# Designing a minibinder for ribosomal protein uL22

The target is large ribosomal subunit protein uL22 from Poribacteria bacterium.

Target sequence: MSARAVAKNAPLSAQKVRLVADLVRNKTVNEAVDLLHYNGNRASHIVGRLLKSAVANAEELDATEAWHEGADLDPDALFVKKIFVDEGVTMKRIRPRARGMAFRVLRRRCHITLEVDDR

Starting binder sequence: QEFYFEYDDDGNLQLTVDFRLKDGSRAELTLERDGDTYQIVIEYDDGLIIETNIPADMPEPQIRRLIRKLIDD

Backbone model:
Amino acid sequence: MSARAVAKNAPLSAQKVRLVADLVRNKTVNEAVDLLHYNGNRASHIVGRLLKSAVANAEELDATEAWHEGADLDPDALFVKKIFVDEGVTMKRIRPRARGMAFRVLRRRCHITLEVDDR
Amino acid sequence: QEFYFEYDDDGNLQLTVDFRLKDGSRAELTLERDGDTYQIVIEYDDGLIIETNIPADMPEPQIRRLIRKLIDD
Repeated sequence: MSARAVAKNAPLSAQKVRLVADLVRNKTVNEAVDLLHYNGNRASHIVGRLLKSAVANAEELDATEAWHEGADLDPDALFVKKIFVDEGVTMKRIRPRARGMAFRVLRRRCHITLEVDDR
Repeated sequence: QEFYFEYDDDGNLQLTVDFRLKDGSRAELTLERDGDTYQIVIEYDDGLIIETNIPADMPEPQIRRLIRKLIDD
């Protein structure tokens, strides 16, 4: 049993988040935390929140002996087993302007799934 | 930040708590039973929603610790 968290309506394009997802995929949690901290952009902050949720879930599953049927969770082996990004609804907004060409402001959204596991 | 569990008519835990992040922004955490799990949902000021599920048979002290970890920055 892995621990999973889902971010919905992330206010970024899927392309921007996939760059960060690729950076942390298959990294240990310790490495991922360092990479996200160093990178420091908006996508890294969002993925960092998601990672925190997944790790907290794994830690409490371990405390209840539900983690892999009671096996001890190894925090140094815990790693980002899955991270993937789905396109969300793109919201279109016509800016209120007096005249001229219609100007579209695209508000891209995405959904992010992250799973951590120690095996 | 302080919070207190409520219980629904079937004895399941419920929670709604508003909390503040280090950067001064706000978020709202809800805990509600969803079938064989509790669903935890965090909604941030910018509309980001983070969802996770835990087994409904997780003891309350572990659920409290989990929520404490999630709301602490």

All structures and binding effects described here are computed estimates, which only experiments could confirm.

## 1. L66A/L70F

L66A/L70F ranks far lower than the starting design, our first reference. In the reference's helix, Leu66 lies against target Ala56 and Glu60, and Leu70 against target Ser53. The candidate cannot be placed reliably on the target. Shrinking one leucine while enlarging the other may spoil the fit between the helices, but their effects cannot be separated.

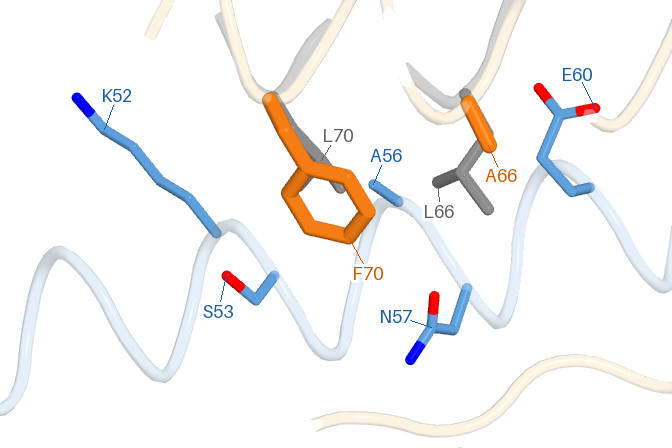
L66A/L70F near target Lys52, Ser53, Ala56, Asn57 and Glu60, with old side chains gray, new ones orange and target residues blue. In every panel, a dashed line is a polar contact in that particular model; the text goes by what most predictions agree on, which may be fewer bonds.

## 2. L48E/E51L

Predicted binding is much weaker with L48E/E51L. Both positions lie on the binder's fifth strand, where Leu48 meets target Ala10 and Ile46, and Glu51 forms a salt bridge with target Lys8 and a backbone hydrogen bond with Val6. No dependable binding mode emerges. The pair puts a charge at a nonpolar contact and removes one from an ion pair, and either could contribute.

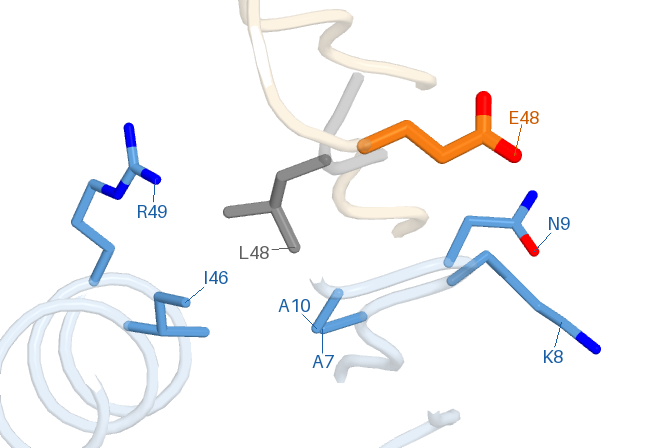
L48E beside target Ala7, Lys8, Asn9, Ala10, Ile46 and Arg49.

## 3. Y44E

Y44E is strongly disfavored by the calculation. Tyr44, on the binder's fourth strand, rests against target Arg49. Glutamate might seem a natural partner for arginine, yet the complex no longer settles into a credible arrangement. The ring's broad surface probably offers something that an opposite charge cannot replace.

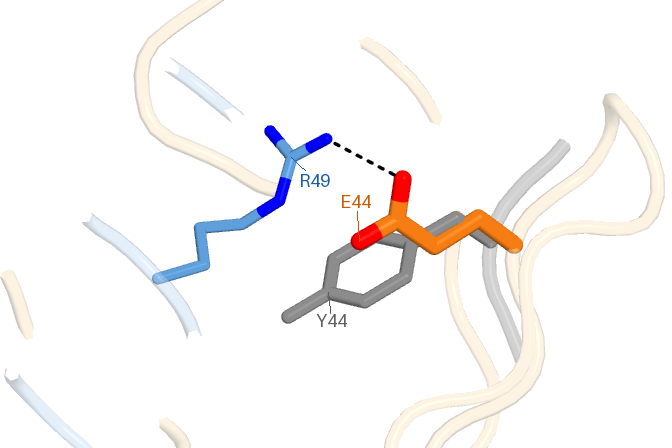
Y44E and target Arg49.

## 4. L66I

L66I ranks about level with the reference and is not kept. Isoleucine preserves the leucine's contacts with target Ala56 and Glu60. Elsewhere, binder Gln62 gains contact with target Glu60, while the backbone of binder Asn53 loses its hydrogen bond to target Asn57. Position 66 appears to accept a different hydrophobic shape of the same size.

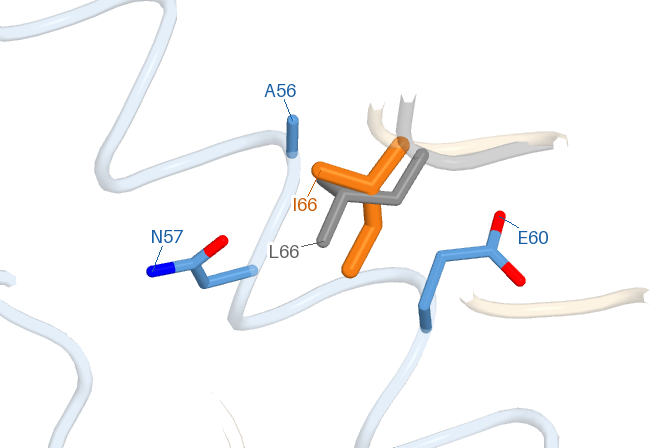
L66I near target Ala56, Asn57 and Glu60.

## 5. Q62H

The modelled interface improves with Q62H, and this candidate becomes the reference. Gln62, in the binder's helix, leans on target Thr64. Histidine keeps that contact, reaches Ala63 and hydrogen-bonds to Glu60. A ring that combines a flat surface with a hydrogen-bond donor plausibly suits this partly polar stretch of target helix.

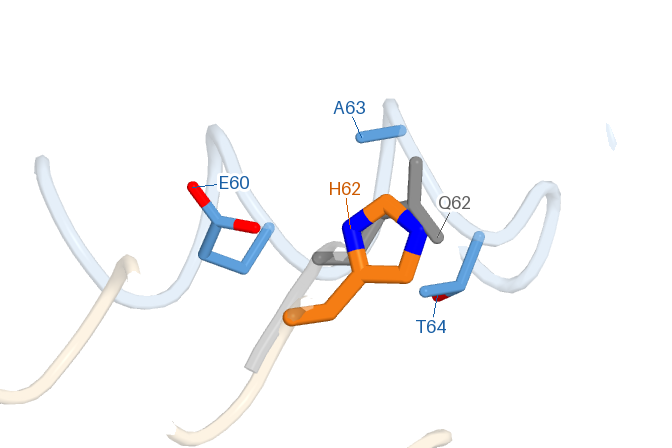
Q62H with target Glu60, Ala63 and Thr64.

## 6. T52V/D73I

T52V/D73I is predicted to bind much better, and both substitutions join Q62H in the new reference. On the fifth strand, valine retains the threonine's contacts with target Ala5 and Asn57 but gives up hydrogen bonds to Asn57 and the Arg4 backbone. At the binder's C-terminus, Asp73 only grazes target Lys52, whereas isoleucine nestles against Arg49, Lys52 and Ser53.

Binder Ile49 also gains contact with target Lys8, and binder Asp72 loses a backbone hydrogen bond to target Lys52. Better nonpolar packing may outweigh the lost bonds, since arginine and lysine have long hydrocarbon stems, but neither substitution can take the credit alone.

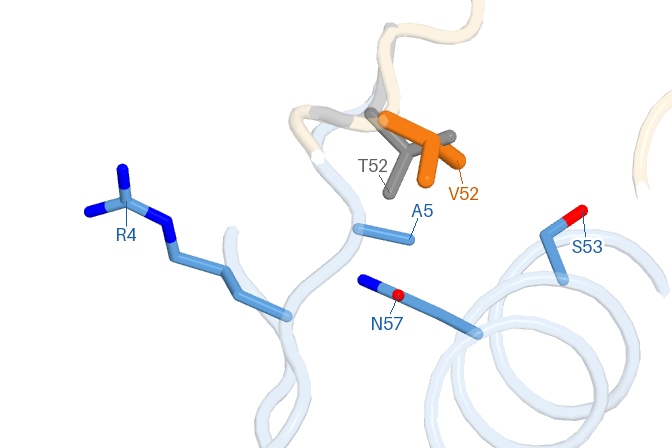
T52V among target Arg4, Ala5, Ser53 and Asn57.

## 7. L48S

With L48S, predicted binding is weaker, so the reference stands. Leucine sits firmly against target Ala10 and Ile46, while serine merely brushes the Lys8 to Pro11 segment and Arg109. Binder Ile49 also loses its packing against target Lys8. A small polar side chain probably leaves this hydrophobic patch underfilled.

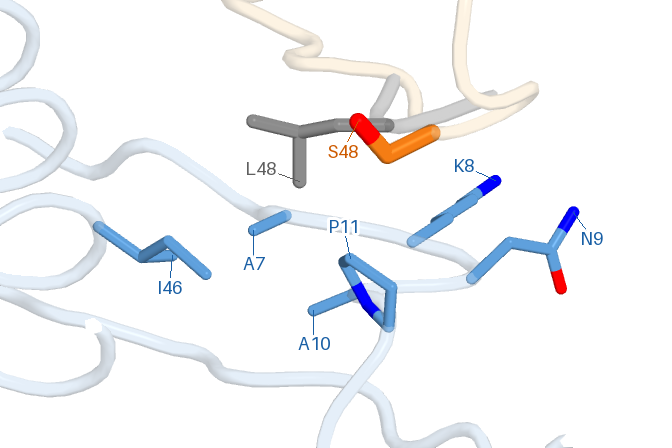
L48S near target Ala7, Lys8, Asn9, Ala10, Pro11 and Ile46.

## 8. L48I/E51N

L48I/E51N ranks lower than the reference and is set aside. Isoleucine still reaches target Ile46 but trades Ala10 for Pro11. Asn51 keeps the backbone bond to target Val6 without the glutamate's packing and salt bridge to Lys8. Binder Asp46 loses a backbone hydrogen bond to target Arg109, and binder Ile49 its packing against target Lys8. Either the altered branching or the lost charge could be responsible.

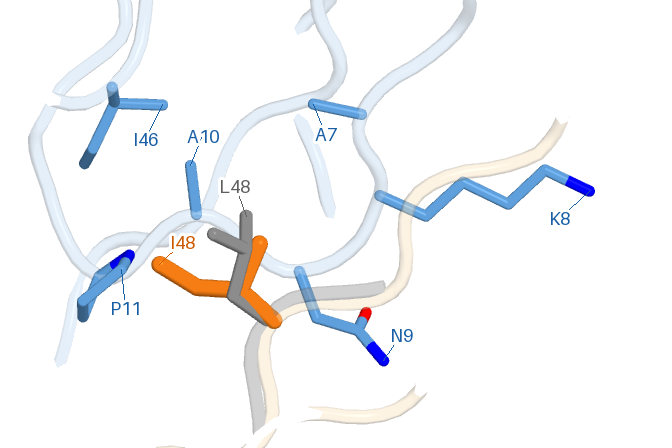
L48I beside target Ala7, Lys8, Asn9, Ala10, Pro11 and Ile46.

## 9. I73W

The modelled interface deteriorates sharply with I73W. Tryptophan touches the same target residues as the terminal isoleucine, Arg49, Lys52 and Ser53, so the contacts do not explain the drop. The large, rigid ring may simply fit less comfortably than a compact aliphatic group.

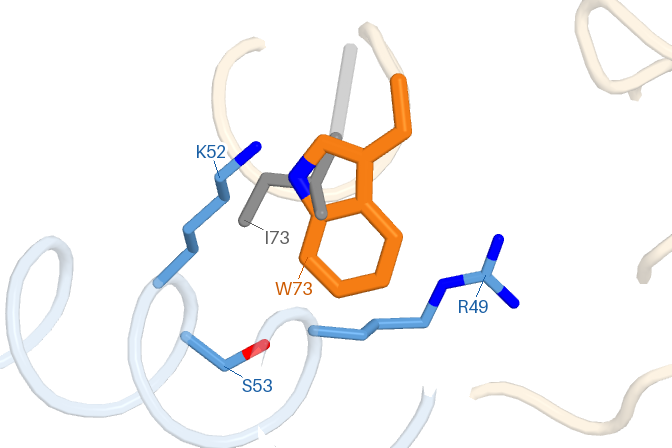
I73W against target Arg49, Lys52 and Ser53.

## 10. I50Y/V52Y

The calculation heavily disfavors I50Y/V52Y on the fifth strand. Ile50 contacts target Arg49, and tyrosine adds Ala7 and Leu50. Tyr52 keeps the valine's contact with target Ala5 but leaves Asn57 to touch and hydrogen-bond with Ser53. Meanwhile, binder Tyr44 loses its packing against target Arg49, and binder Ile49 against target Lys8. Despite their new contacts, the rings may together crowd the interface and displace their neighbors.

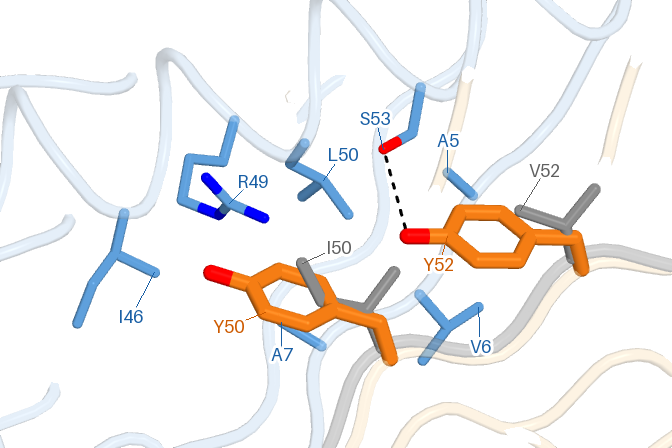
I50Y/V52Y among target Ala5, Val6, Ala7, Ile46, Arg49, Leu50 and Ser53.

## 11. L70H

L70H is predicted to bind worse than the reference. Histidine maintains this helix position's contact with target Ser53 and adds a hydrogen bond to it, while binder Ile49 loses its packing against target Lys8. The bond may not repay the cost of placing a polar ring where leucine fits.

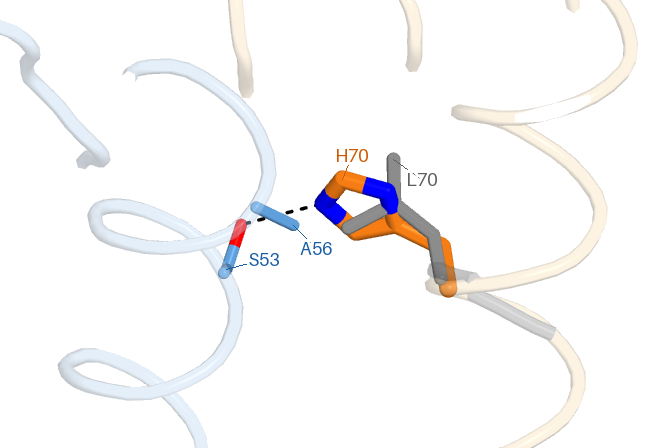
L70H near target Ser53 and Ala56.

## 12. L21F/I49Y

The calculation disfavors L21F/I49Y. Leu21, on the binder's second strand, just skims target Arg49, and phenylalanine makes no lasting target contact. Tyr49 keeps the isoleucine's backbone bond and packing with target Lys8 and adds Asn9, while binder Pro59 loses target Thr64. These modest shifts do not reveal which substitution is costly.

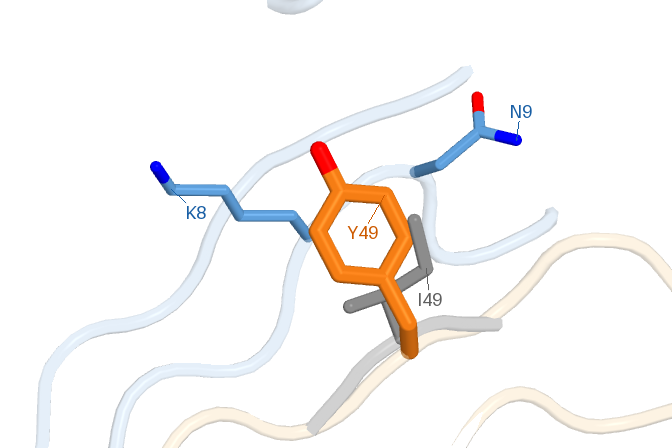
I49Y beside target Lys8 and Asn9.

## 13. L66K

L66K ranks far below the reference. The leucine's contacts with target Ala56 and Glu60 give way to a complex with no reliable orientation. Although lysine could in principle pair with Glu60, the tolerance for isoleucine and the poor showing of the alanine-containing candidate suggest that this site needs a medium-sized hydrophobic side chain.

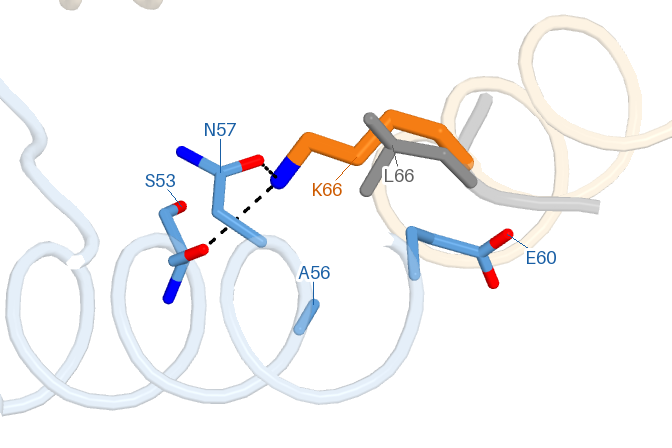
L66K near target Ser53, Ala56, Asn57 and Glu60.

## 14. I49L/E51A

Predicted binding is essentially unchanged by I49L/E51A, and the reference stays. Leu49 reproduces the isoleucine's packing and backbone bond with target Lys8. Ala51 loses the glutamate's packing and salt bridge with Lys8 but retains the backbone bond to target Val6.

The salt bridge thus looks dispensable, at least alongside Leu49. That points toward position 48 as the liability in candidates 2 and 8, though it does not prove it.

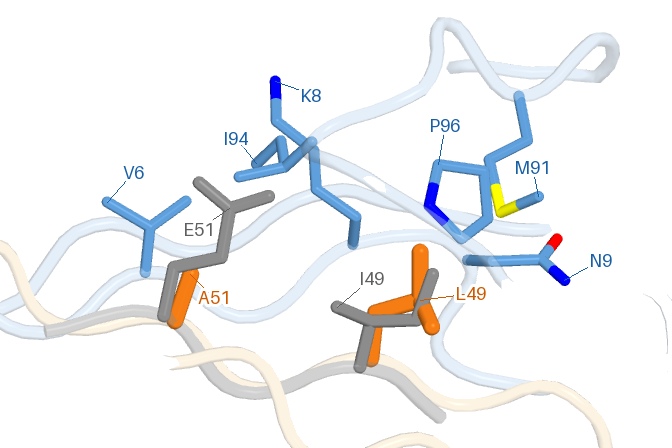
I49L/E51A with target Val6, Lys8, Asn9, Met91, Ile94 and Pro96.

## 15. H62R/I73W

H62R/I73W is predicted to bind far worse. Arginine replaces the histidine's hydrogen bond to target Glu60 with a salt bridge and still touches Ala63 and Thr64, while binder Met58 gains contact with target Leu61. Trp73 keeps only target Lys52, losing the isoleucine's contacts with Arg49 and Ser53. Since I73W alone is strongly disfavored, it could account for the drop, leaving the merit of arginine uncertain.

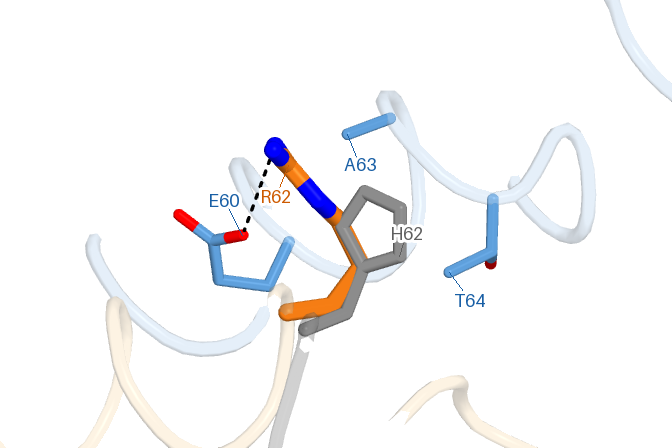
H62R with target Glu60, Ala63 and Thr64.

## 16. R65V

R65V leaves the ranking about where it was and is not adopted. Valine at this helix position still touches target Glu60 but cannot form the arginine's salt bridge. That ion pair seems to add little, perhaps because binder His62 and Lys69 also engage Glu60 in the reference.

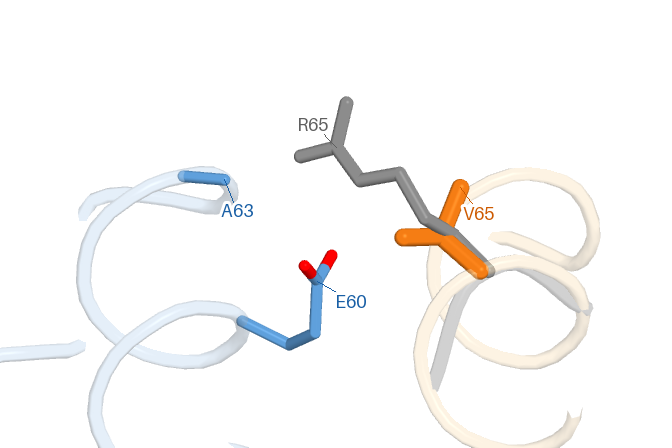
R65V near target Glu60 and Ala63.

## The best design

Candidate 6, carrying T52V/Q62H/D73I, is the best overall. It ranks far higher than the starting design, and its interface is predicted with confidence.

Final binder sequence: QEFYFEYDDDGNLQLTVDFRLKDGSRAELTLERDGDTYQIVIEYDDGLIIEVNIPADMPEPHIRRLIRKLIDI

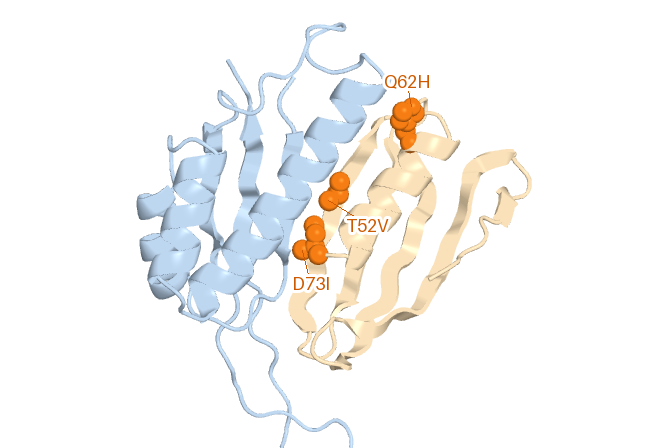
The whole final complex, with the target pale blue, the binder pale orange and the side chains of T52V/Q62H/D73I as orange spheres.

## What this target wants from a binder

The predictions favor a binder strand that pairs with the target's edge strand, through backbone bonds from positions 49 and 51 to target Lys8 and Val6. The side chains at these two positions have some freedom. Around this pairing, the favored choices are leucine at 48 against target Ala10 and Ile46, tyrosine at 44 and isoleucine at 50 against Arg49, and valine at 52 against Ala5 and Asn57.

Along the target's helix, the calculation favors histidine at binder position 62 near Glu60, leucine or isoleucine at 66 over Ala56, leucine at 70 against Ser53, and isoleucine at 73 beside Arg49 and Lys52. Val52 and Ile73 are supported only as a pair.

The predictions argue against glutamate at 44, lysine at 66, small or polar replacements for Leu48, histidine at 70, tryptophan at 73, and tyrosines at both 50 and 52. The salt bridges from binder positions 51 and 65 appear optional. Although this target surface carries many charges, the modelled interface seems to depend more on well-fitted nonpolar side chains than on ion pairs.